The target is a bacterial nucleotidyltransferase domain-containing protein.

Target sequence: MLNGIVEILKKYLDPERIILFGSRTKENFYKNADFDIAVDNKKVDIRKKRKIMEAIEEVAGLYSCDLVFLGSVEKDFRNIILNTGKVIYERGRKG

Starting nanobody, numbered sequentially along the chain: QVQLVESGGGVVQAGGSLRLSCAASGSLFNGRIHAWYRQAPGNVRRLVAAITRRSGVTNYEDSVRGRFTISRDNAENTVSLQMNSLKPEDTAIYYCNVMWISSEDGESRSSWGQGTQVTVSS

Modelled complex:
């Protein structure tokens, strides 16, 4: 399942890195987002983001994913994510 | 809309302790990273500590590591900063901050509290 999400992000965004910075099995009170995932890209237009999120939903089954674009967040938030998250894909590295 | 309210600031002697608290309001709050920043007079605002909401992973500025502890209570929707062994150089306005995801467009956003003064007398 996480590998499927990684392959979708590689296809649509060709990111340098994909970072997992949140995961849980329990539902929060607002949305059922089970993974917080970041890519180092700048944000894309809303139509492309929707297409990506629809593709992710097809492979995630009962799980959901929130996607953050590190190229478009404030510097301090980017650094916090990079310092606290786990790199789950990096271009040019064996997984 | 997320609203953040800090409390717990005050005046304390060097070597003392304070506990700051930050409550987030709003039933649609979707916070992902909670942080404390501080700004001393004449200086830029700087990160002190951060915690990821889901995984609970923490990050600290080097000058506070081992003295300050950030913690969260997801049930109460609060984040705290326990500050021990306080020094005069810890004197600053402390700001609560959260990065959250808008449910309308999925964009990351940040919100700031108004700040709470911490004064450490020597």
């Amino acid at each position: 399942m996480l590998n499927g999400i990684v392959e979708i992000l590689k296809k649509y965004l060709d990111p340098e890195r994909i970072i997992l910075f949140g995961s849980r099995t329990k539902e929060n009170f607002y949305k059922n987002a089970d993974f917080d995932i970041a890519v180092d890209n700048k944000k894309v237009d809303i139509r492309k983001k929707r297409k990506i999120m629809e593709a992710i939903e097809e492979v995630a089954g009962l799980y959901s994913c929130d996607l953050v674009f590190l190229g478009s967040v404030e510097k301090d938030f980017r650094n916090i994510i990079l310092n606290t998250g786990k790199v789950i894909y990096e271009r040019g590295r064996k997984g | 809309q997320v609203q953040l309210v800090e409390s717990g600031g005050g005046v304390v002697q060097a070597g003392g302790s304070l506990r700051l608290s930050c409550a987030a309001s709003g039933s649609l709050f979707n916070g992902r990273i909670h942080a404390w920043y501080r700004q001393a007079p004449g200086n830029v605002r700087r990160l002190v500590a951060a915690i990821t909401r889901r995984s609970g992973v923490t990050n600290y500025e080097d000058s506070v590591r081992g003295r300050f502890t950030i913690s969260r209570d997801n049930a109460e929707n609060t984040v705290s900063l326990q500050m021990n062994s306080l020094k005069p150089e810890d004197t600053a306005i402390y700001y609560c901050n959260v990065m959250w995801i808008s449910s309308e467009d999925g964009e990351s956003r940040s919100s700031w509290g108004q700040g709470t003064q911490v004064t450490v007398s020597s």

All structures and outcomes here come from a structure prediction model, not from measurement, and real binding may differ.

The first mutant, S27->D/L28->P/V57->I, is computed to be neutral, so the starting design remains the current lead. Binder positions 27 and 28, in CDR1, make no consistent contact with the target before or after. In CDR2, I57 rests against target T84 just as valine does, so its extra carbon finds no new partner. The binder shifts, trading some contacts for others without a net gain.

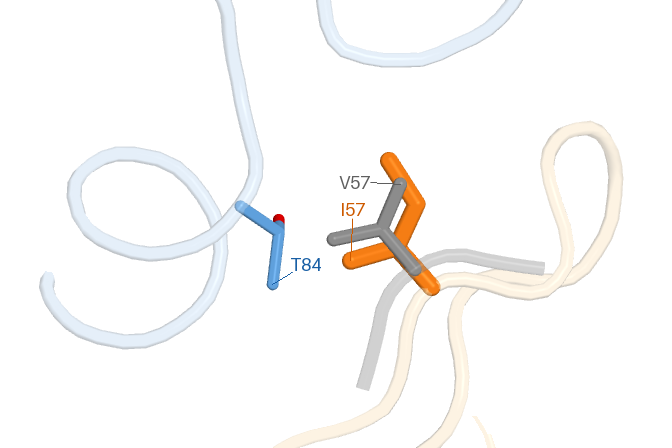
V57->I beside target T84, with the old side chain in gray, the new one in orange and the target in blue. Each close-up shows one of several predicted models, with close polar atoms joined by dashes; the text counts only contacts that most of the models share.

T52->S/N97->H/S108->G is predicted to weaken binding and is dropped. In the current lead, T52 in CDR2 lies against target T84, while in CDR3 N97 meets target F77 and S108 grazes target V73. The model cannot place the mutant reliably. A lost methyl group, a bulkier ring or a more flexible loop could each be responsible.

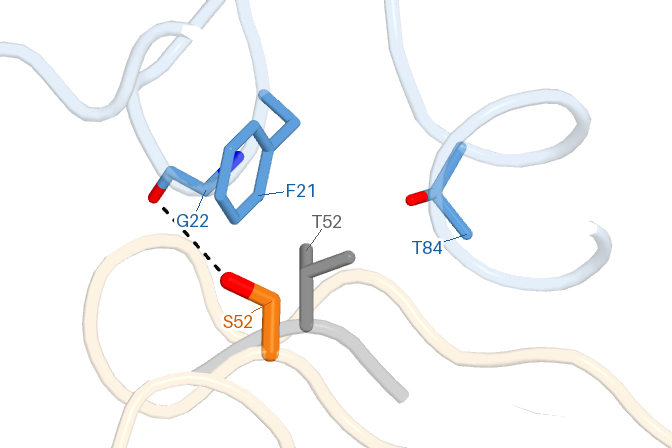
T52->S with target F21, G22 and T84.

With L28->D/G106->D, the binder is about as likely to bind, by the model, and neither mutation is kept. Position 28 still has no lasting partner. In CDR3, the backbone hydrogen bond from G106 to target K49 gives way to a salt bridge from D106, and the pose shifts. Pairing opposite charges looks attractive, but the cost of taking them out of water may cancel the gain.

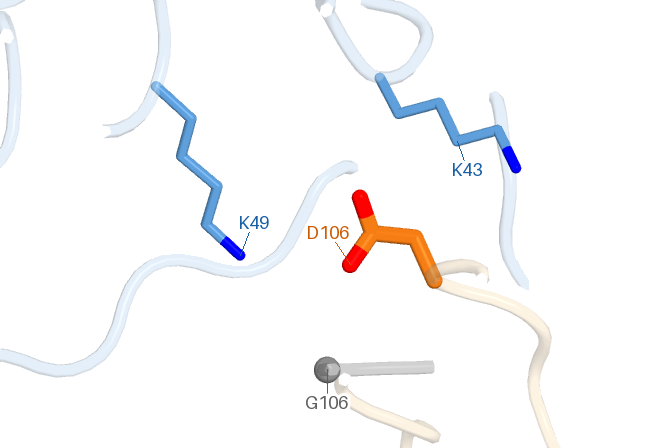
G106->D near target K43 and K49, with the old binder laid onto the new pose.

F29->W/R53->K leaves predicted binding essentially unchanged, and the current lead stays. Neither binder position, 29 in CDR1 or 53 in CDR2, engages the target steadily with either side chain. Both mutations also preserve chemical character, aromatic in one case and positive in the other, which may be why they matter little in this pose.

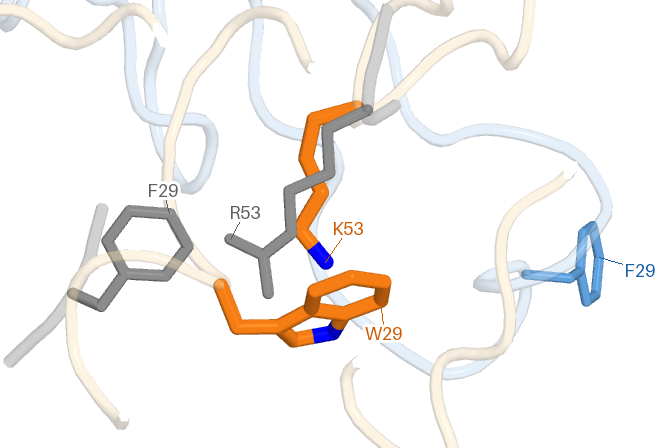
The binder mutations R53->K and F29->W, shown with the target's own F29.

R32->H, in CDR1, is predicted to strengthen binding and becomes the current lead. R32 forms salt bridges with target D36 and D66, whereas H32 settles against the aromatic rings of target F21 and F77. The binder shifts, and its previously idle R53 takes over the bridges to D36 and D66, while its S55 gains a hydrogen bond to the backbone of target S23. The likely benefit is that a compact ring suits the aromatic patch while another arginine serves the acidic one. A single mutation can change the job of a residue in a different loop.

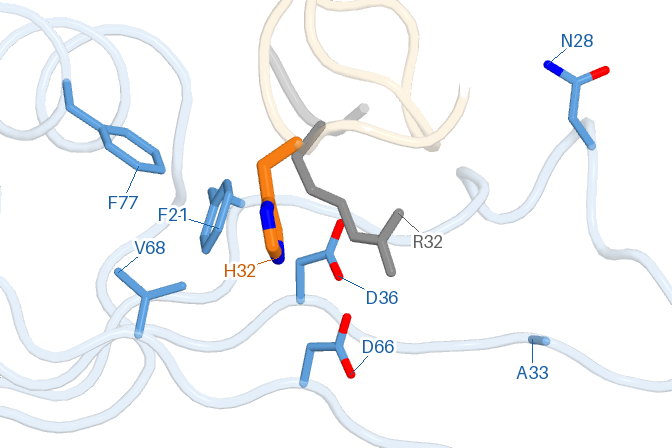
R32->H among target F21, D36, D66, V68 and F77.

S55->Y, in CDR2, is computed to be unfavorable and is not kept. Serine's hydrogen bond to the backbone of target S23 is replaced by a tyrosine that lies along target G22 and S23 and also hydrogen bonds to S23. Elsewhere, binder Y37 loses its packing against target D76, and binder M99 loses target I80. The large ring may win its local contacts by disturbing the fit farther away.

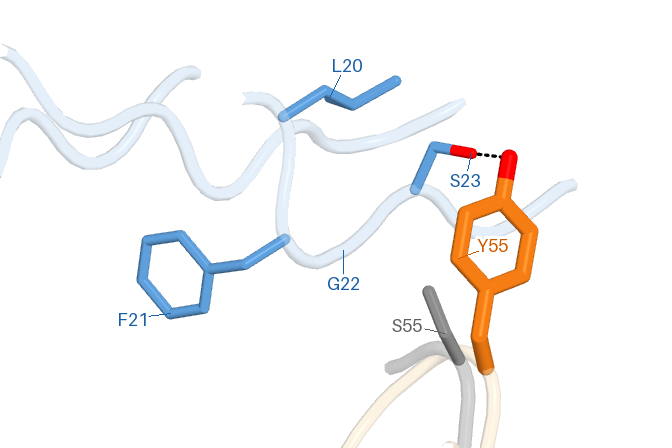
S55->Y alongside target L20, F21, G22 and S23.

The CDR2 mutant T52->R/R54->Y/V57->D is far less likely to bind, by the model, and is discarded. In the current lead, T52 and V57 touch target T84, and R54 forms salt bridges with target D34 and D36. The mutant has no dependable pose to inspect. It removes a positive charge from an acidic patch and puts charges at small packing positions, and any of these changes could be costly.

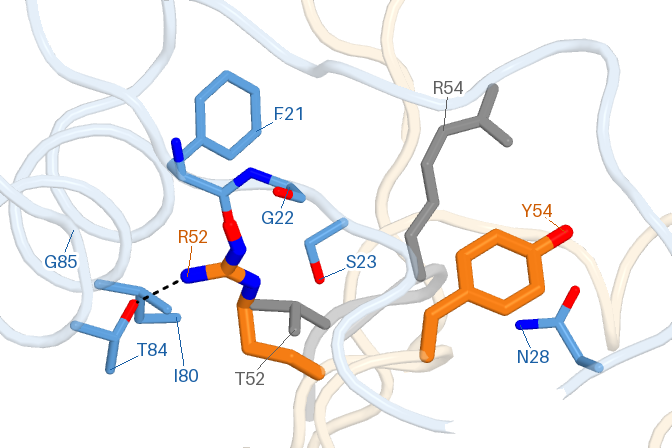
R54->Y and T52->R with target residues including F21, G22, S23 and T84.

T52->I/I101->T is computed to be favorable, and both mutations pass into the current lead. I52 keeps the contact with target T84 and also reaches target F21, a natural partner for a hydrocarbon side chain. In CDR3, the smaller, more polar T101 touches target V68 and F77, as isoleucine does. The gain comes even though binder R53 loses its salt bridges and binder S55 its bond to target S23. Better nonpolar packing at 52 is a plausible reason, but this mutant cannot divide the credit.

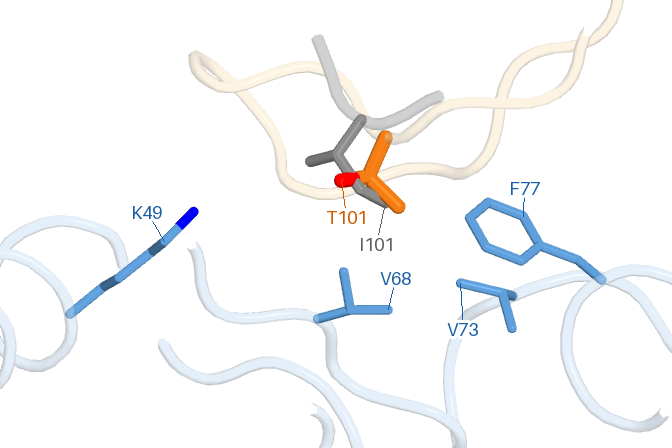
I101->T with target K49, V68, V73 and F77.

By the model, H32->N/I52->L/T101->I is less likely to bind, so the current lead stands. H32 contacts target F21, V68 and F77 and hydrogen bonds to target D66, and of these N32 retains only F77. L52 has the same partners as I52, while I101 adds target V73. Losing the histidine ring is the most visible cost, although the other mutations may contribute.

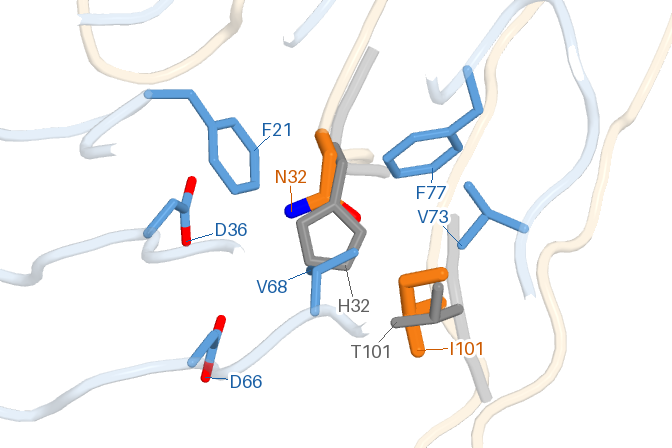
H32->N and T101->I with target F21, D36, D66, V68, V73 and F77.

I52->L/S55->G/V57->K, all in CDR2, is predicted to strengthen binding and becomes the current lead. L52 still sits against target F21 and T84, and K57 keeps valine's contact with T84, presumably through the hydrocarbon part of its side chain. G55 gives up the hydrogen bond that serine has been making to the backbone of target F21. Meanwhile, binder R53 regains its salt bridges with target D36 and D66. Glycine's flexibility might help the loop present that arginine, but none of these mutations is tested alone.

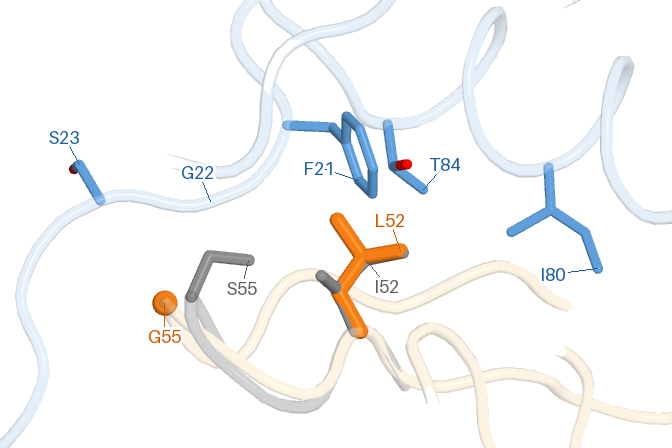
I52->L and S55->G near target F21, G22, S23, I80 and T84.

R53->K on its own is computed to be unfavorable, and arginine stays. R53 bridges to target D36 and D66, whereas K53 holds no stable contact. Arginine's broad, flat charged group can span neighboring carboxylates in a way that lysine's single amine probably cannot. The same mutation appears in an earlier neutral mutant, where position 53 is unengaged, so whether a swap is conservative depends on the pose.

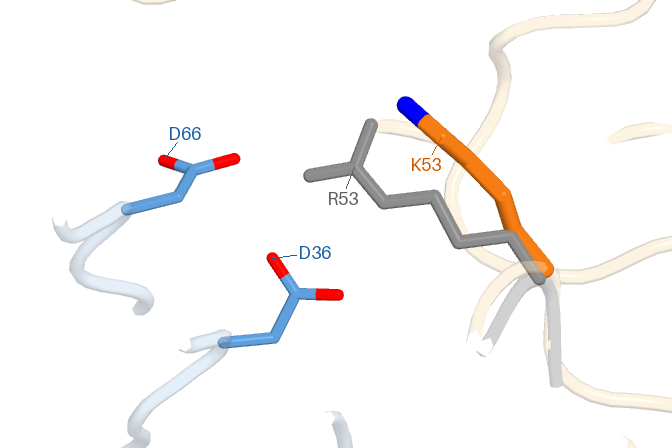
R53->K with target D36 and D66.

I33->V/E104->D makes no clear difference to predicted binding and is not adopted. In CDR1, V33 reaches target F77 and I80 just as isoleucine does. In CDR3, the shorter D104 loses glutamate's salt bridge with target R50 and only brushes target I46, which suggests that this bridge adds little.

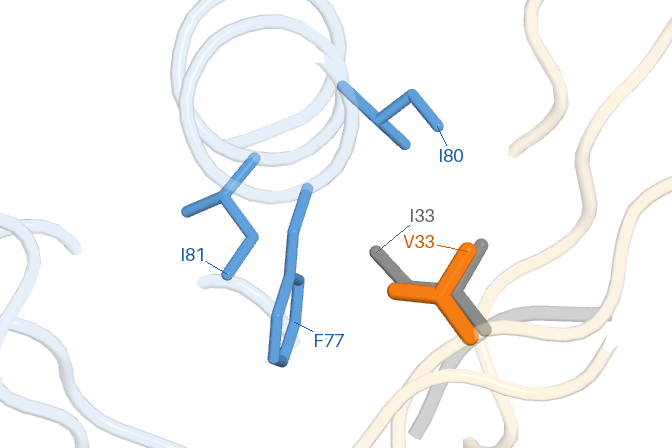
I33->V beside target F77, I80 and I81.

L52->D/D105->K/S108->A is predicted to weaken binding greatly and is set aside. In the current lead, L52 lies against target F21 and T84, while in CDR3 D105 skims target K43 and S108 hydrogen bonds to the backbone of target E74. No reliable complex emerges for the mutant. A carboxylate facing F21 is a strong suspect, since burying charge against a nonpolar surface is expensive. Repulsion between binder K105 and target K43, or the missing serine hydroxyl, could also count.

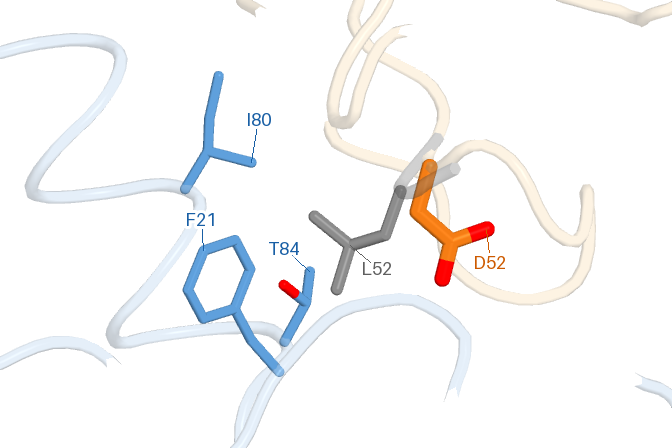
L52->D with target F21, I80 and T84.

Taken alone, E104->D is computed to be neutral, and glutamate is retained. Again the salt bridge with target R50 is exchanged for a glancing contact with target I46. This supports the idea that the bridge is dispensable, in contrast to those made by binder R53. It also implies that I33->V is neutral in the earlier pair, with no large loss and gain hiding each other.

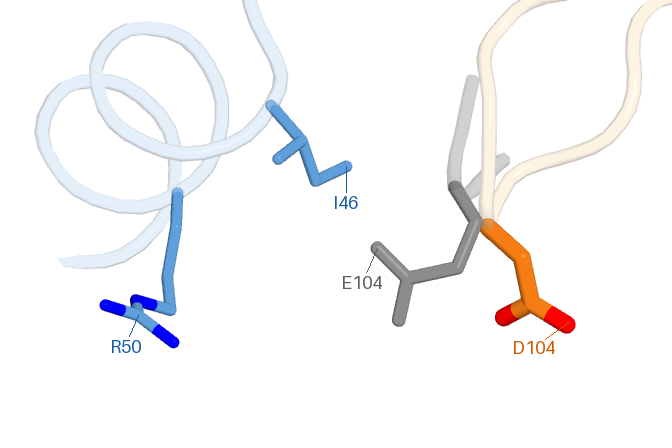
E104->D with target I46 and R50.

The K57->Q mutant is about as likely to bind as the current lead, by the model, so lysine stays. Glutamine removes the positive charge and makes only faint contact with target T84. Neither the charge nor close packing at this CDR2 position appears essential.

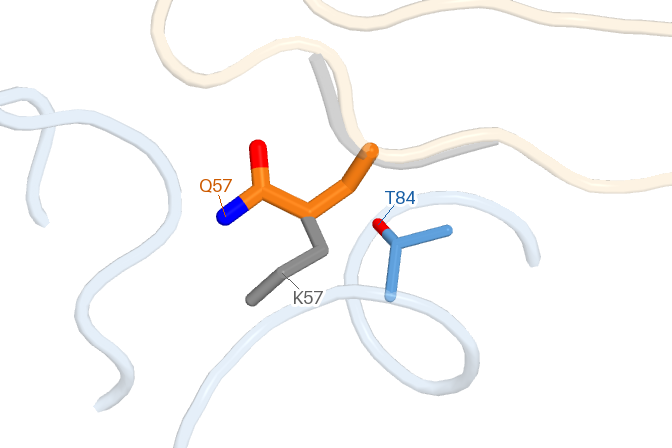
K57->Q next to target T84.

K57->R/T101->I is predicted to weaken binding and is not carried forward. R57 keeps its contact with target T84 and adds a hydrogen bond to that residue's backbone. I101 touches target V68, V73 and F77, where T101 touches only F77. These added contacts do not explain the result. Both mutants that restore I101 fare worse, which hints at a preference for threonine, though each carries other mutations.

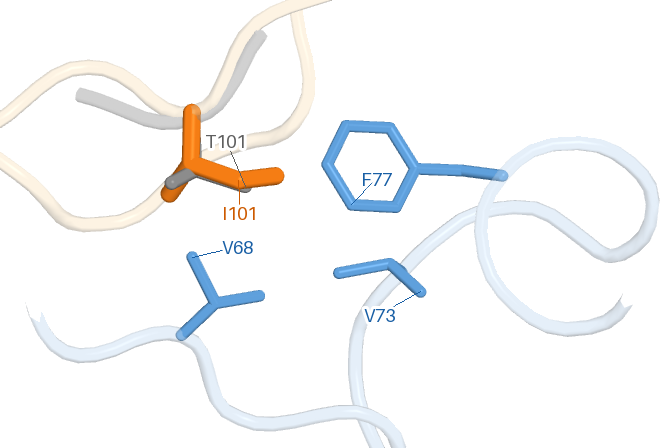
T101->I among target V68, V73 and F77.

I33->V/L52->Y is computed to be strongly unfavorable, leaving the current lead in place. V33 preserves the contacts with target F77 and I80. Y52 spreads over target F21, I80, I81 and T84 and hydrogen bonds to T84 and the backbone of I80, while binder T101 loses target F77. Since I33->V appears harmless in this same background, tyrosine is the likely cause. Its ring may be too bulky for the surfaces to close properly, however many neighbors it touches.

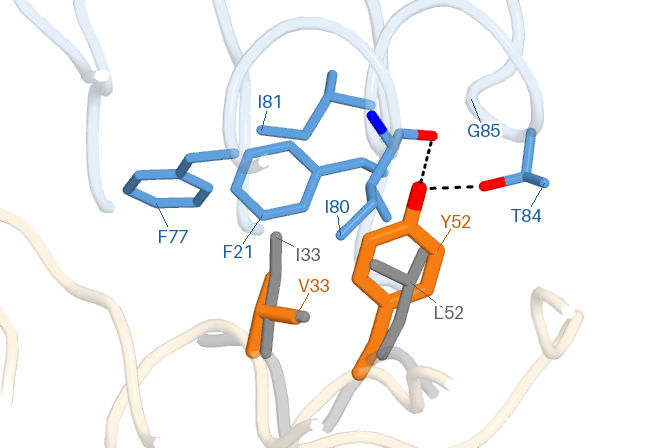
L52->Y and I33->V with target F21, F77, I80, I81, T84 and G85.

R53->S/D105->P makes the binder less likely to bind, by the model, and is rejected. S53 is short and uncharged, and the salt bridges to target D36 and D66 vanish. In CDR3, P105 leans on target I46 in place of aspartate's light contact with target K43. The result for R53->K points toward the lost arginine, although proline's constraint on the backbone may play a part.

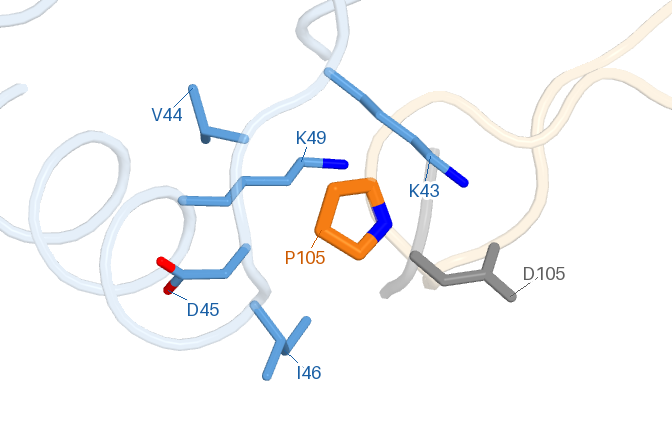
D105->P near target K43, V44, D45, I46 and K49.

The best design overall is R32->H/T52->L/S55->G/V57->K/I101->T. By the model, it is far more likely to bind than the starting nanobody, and its interface is predicted with confidence.

Final sequence: QVQLVESGGGVVQAGGSLRLSCAASGSLFNGHIHAWYRQAPGNVRRLVAAILRRGGKTNYEDSVRGRFTISRDNAENTVSLQMNSLKPEDTAIYYCNVMWTSSEDGESRSSWGQGTQVTVSS

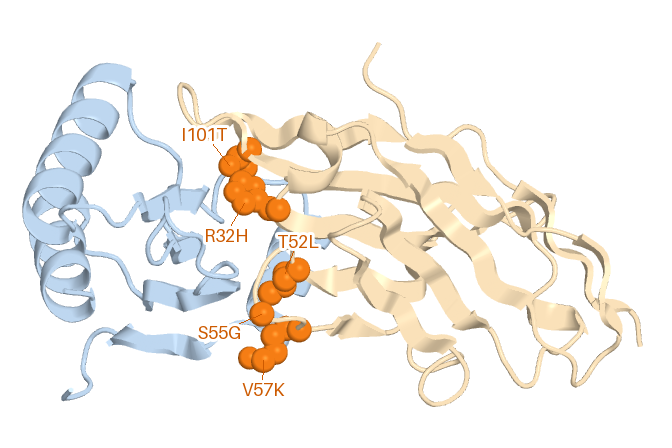
The whole final complex, with the target in pale blue, the binder in pale orange and the side chains that differ from the start as orange spheres.

The predictions favor a binder that covers the target's largely nonpolar surface at F21, V68, F77, I80 and T84 while supplying positive charge to target D36 and D66. At binder position 32, they favor histidine, whose ring meets the aromatic residues and also hydrogen bonds to D66. Position 53 calls for arginine, which lysine does not replace, and binder R54 adds its own bridge to D36. Position 52 does best with a medium-sized aliphatic side chain, leucine or isoleucine. Around these, binder I33, M99 and T101 cover target F77, binder I33, L47 and A50 meet target I80, and framework Y37 hydrogen bonds to target D76.

The predictions also lean toward a small residue at binder position 55 and, less certainly, threonine at 101. They tolerate valine at 33, glutamine at 57 and aspartate at 104. They argue against tyrosine at 52 or 55, against removing R53, and probably against charge at 52. Adding or removing a salt bridge between CDR3 and target K49 or R50 changes little, so the fit over the nonpolar surface and the arginine at the acidic patch deserve priority over simply adding contacts.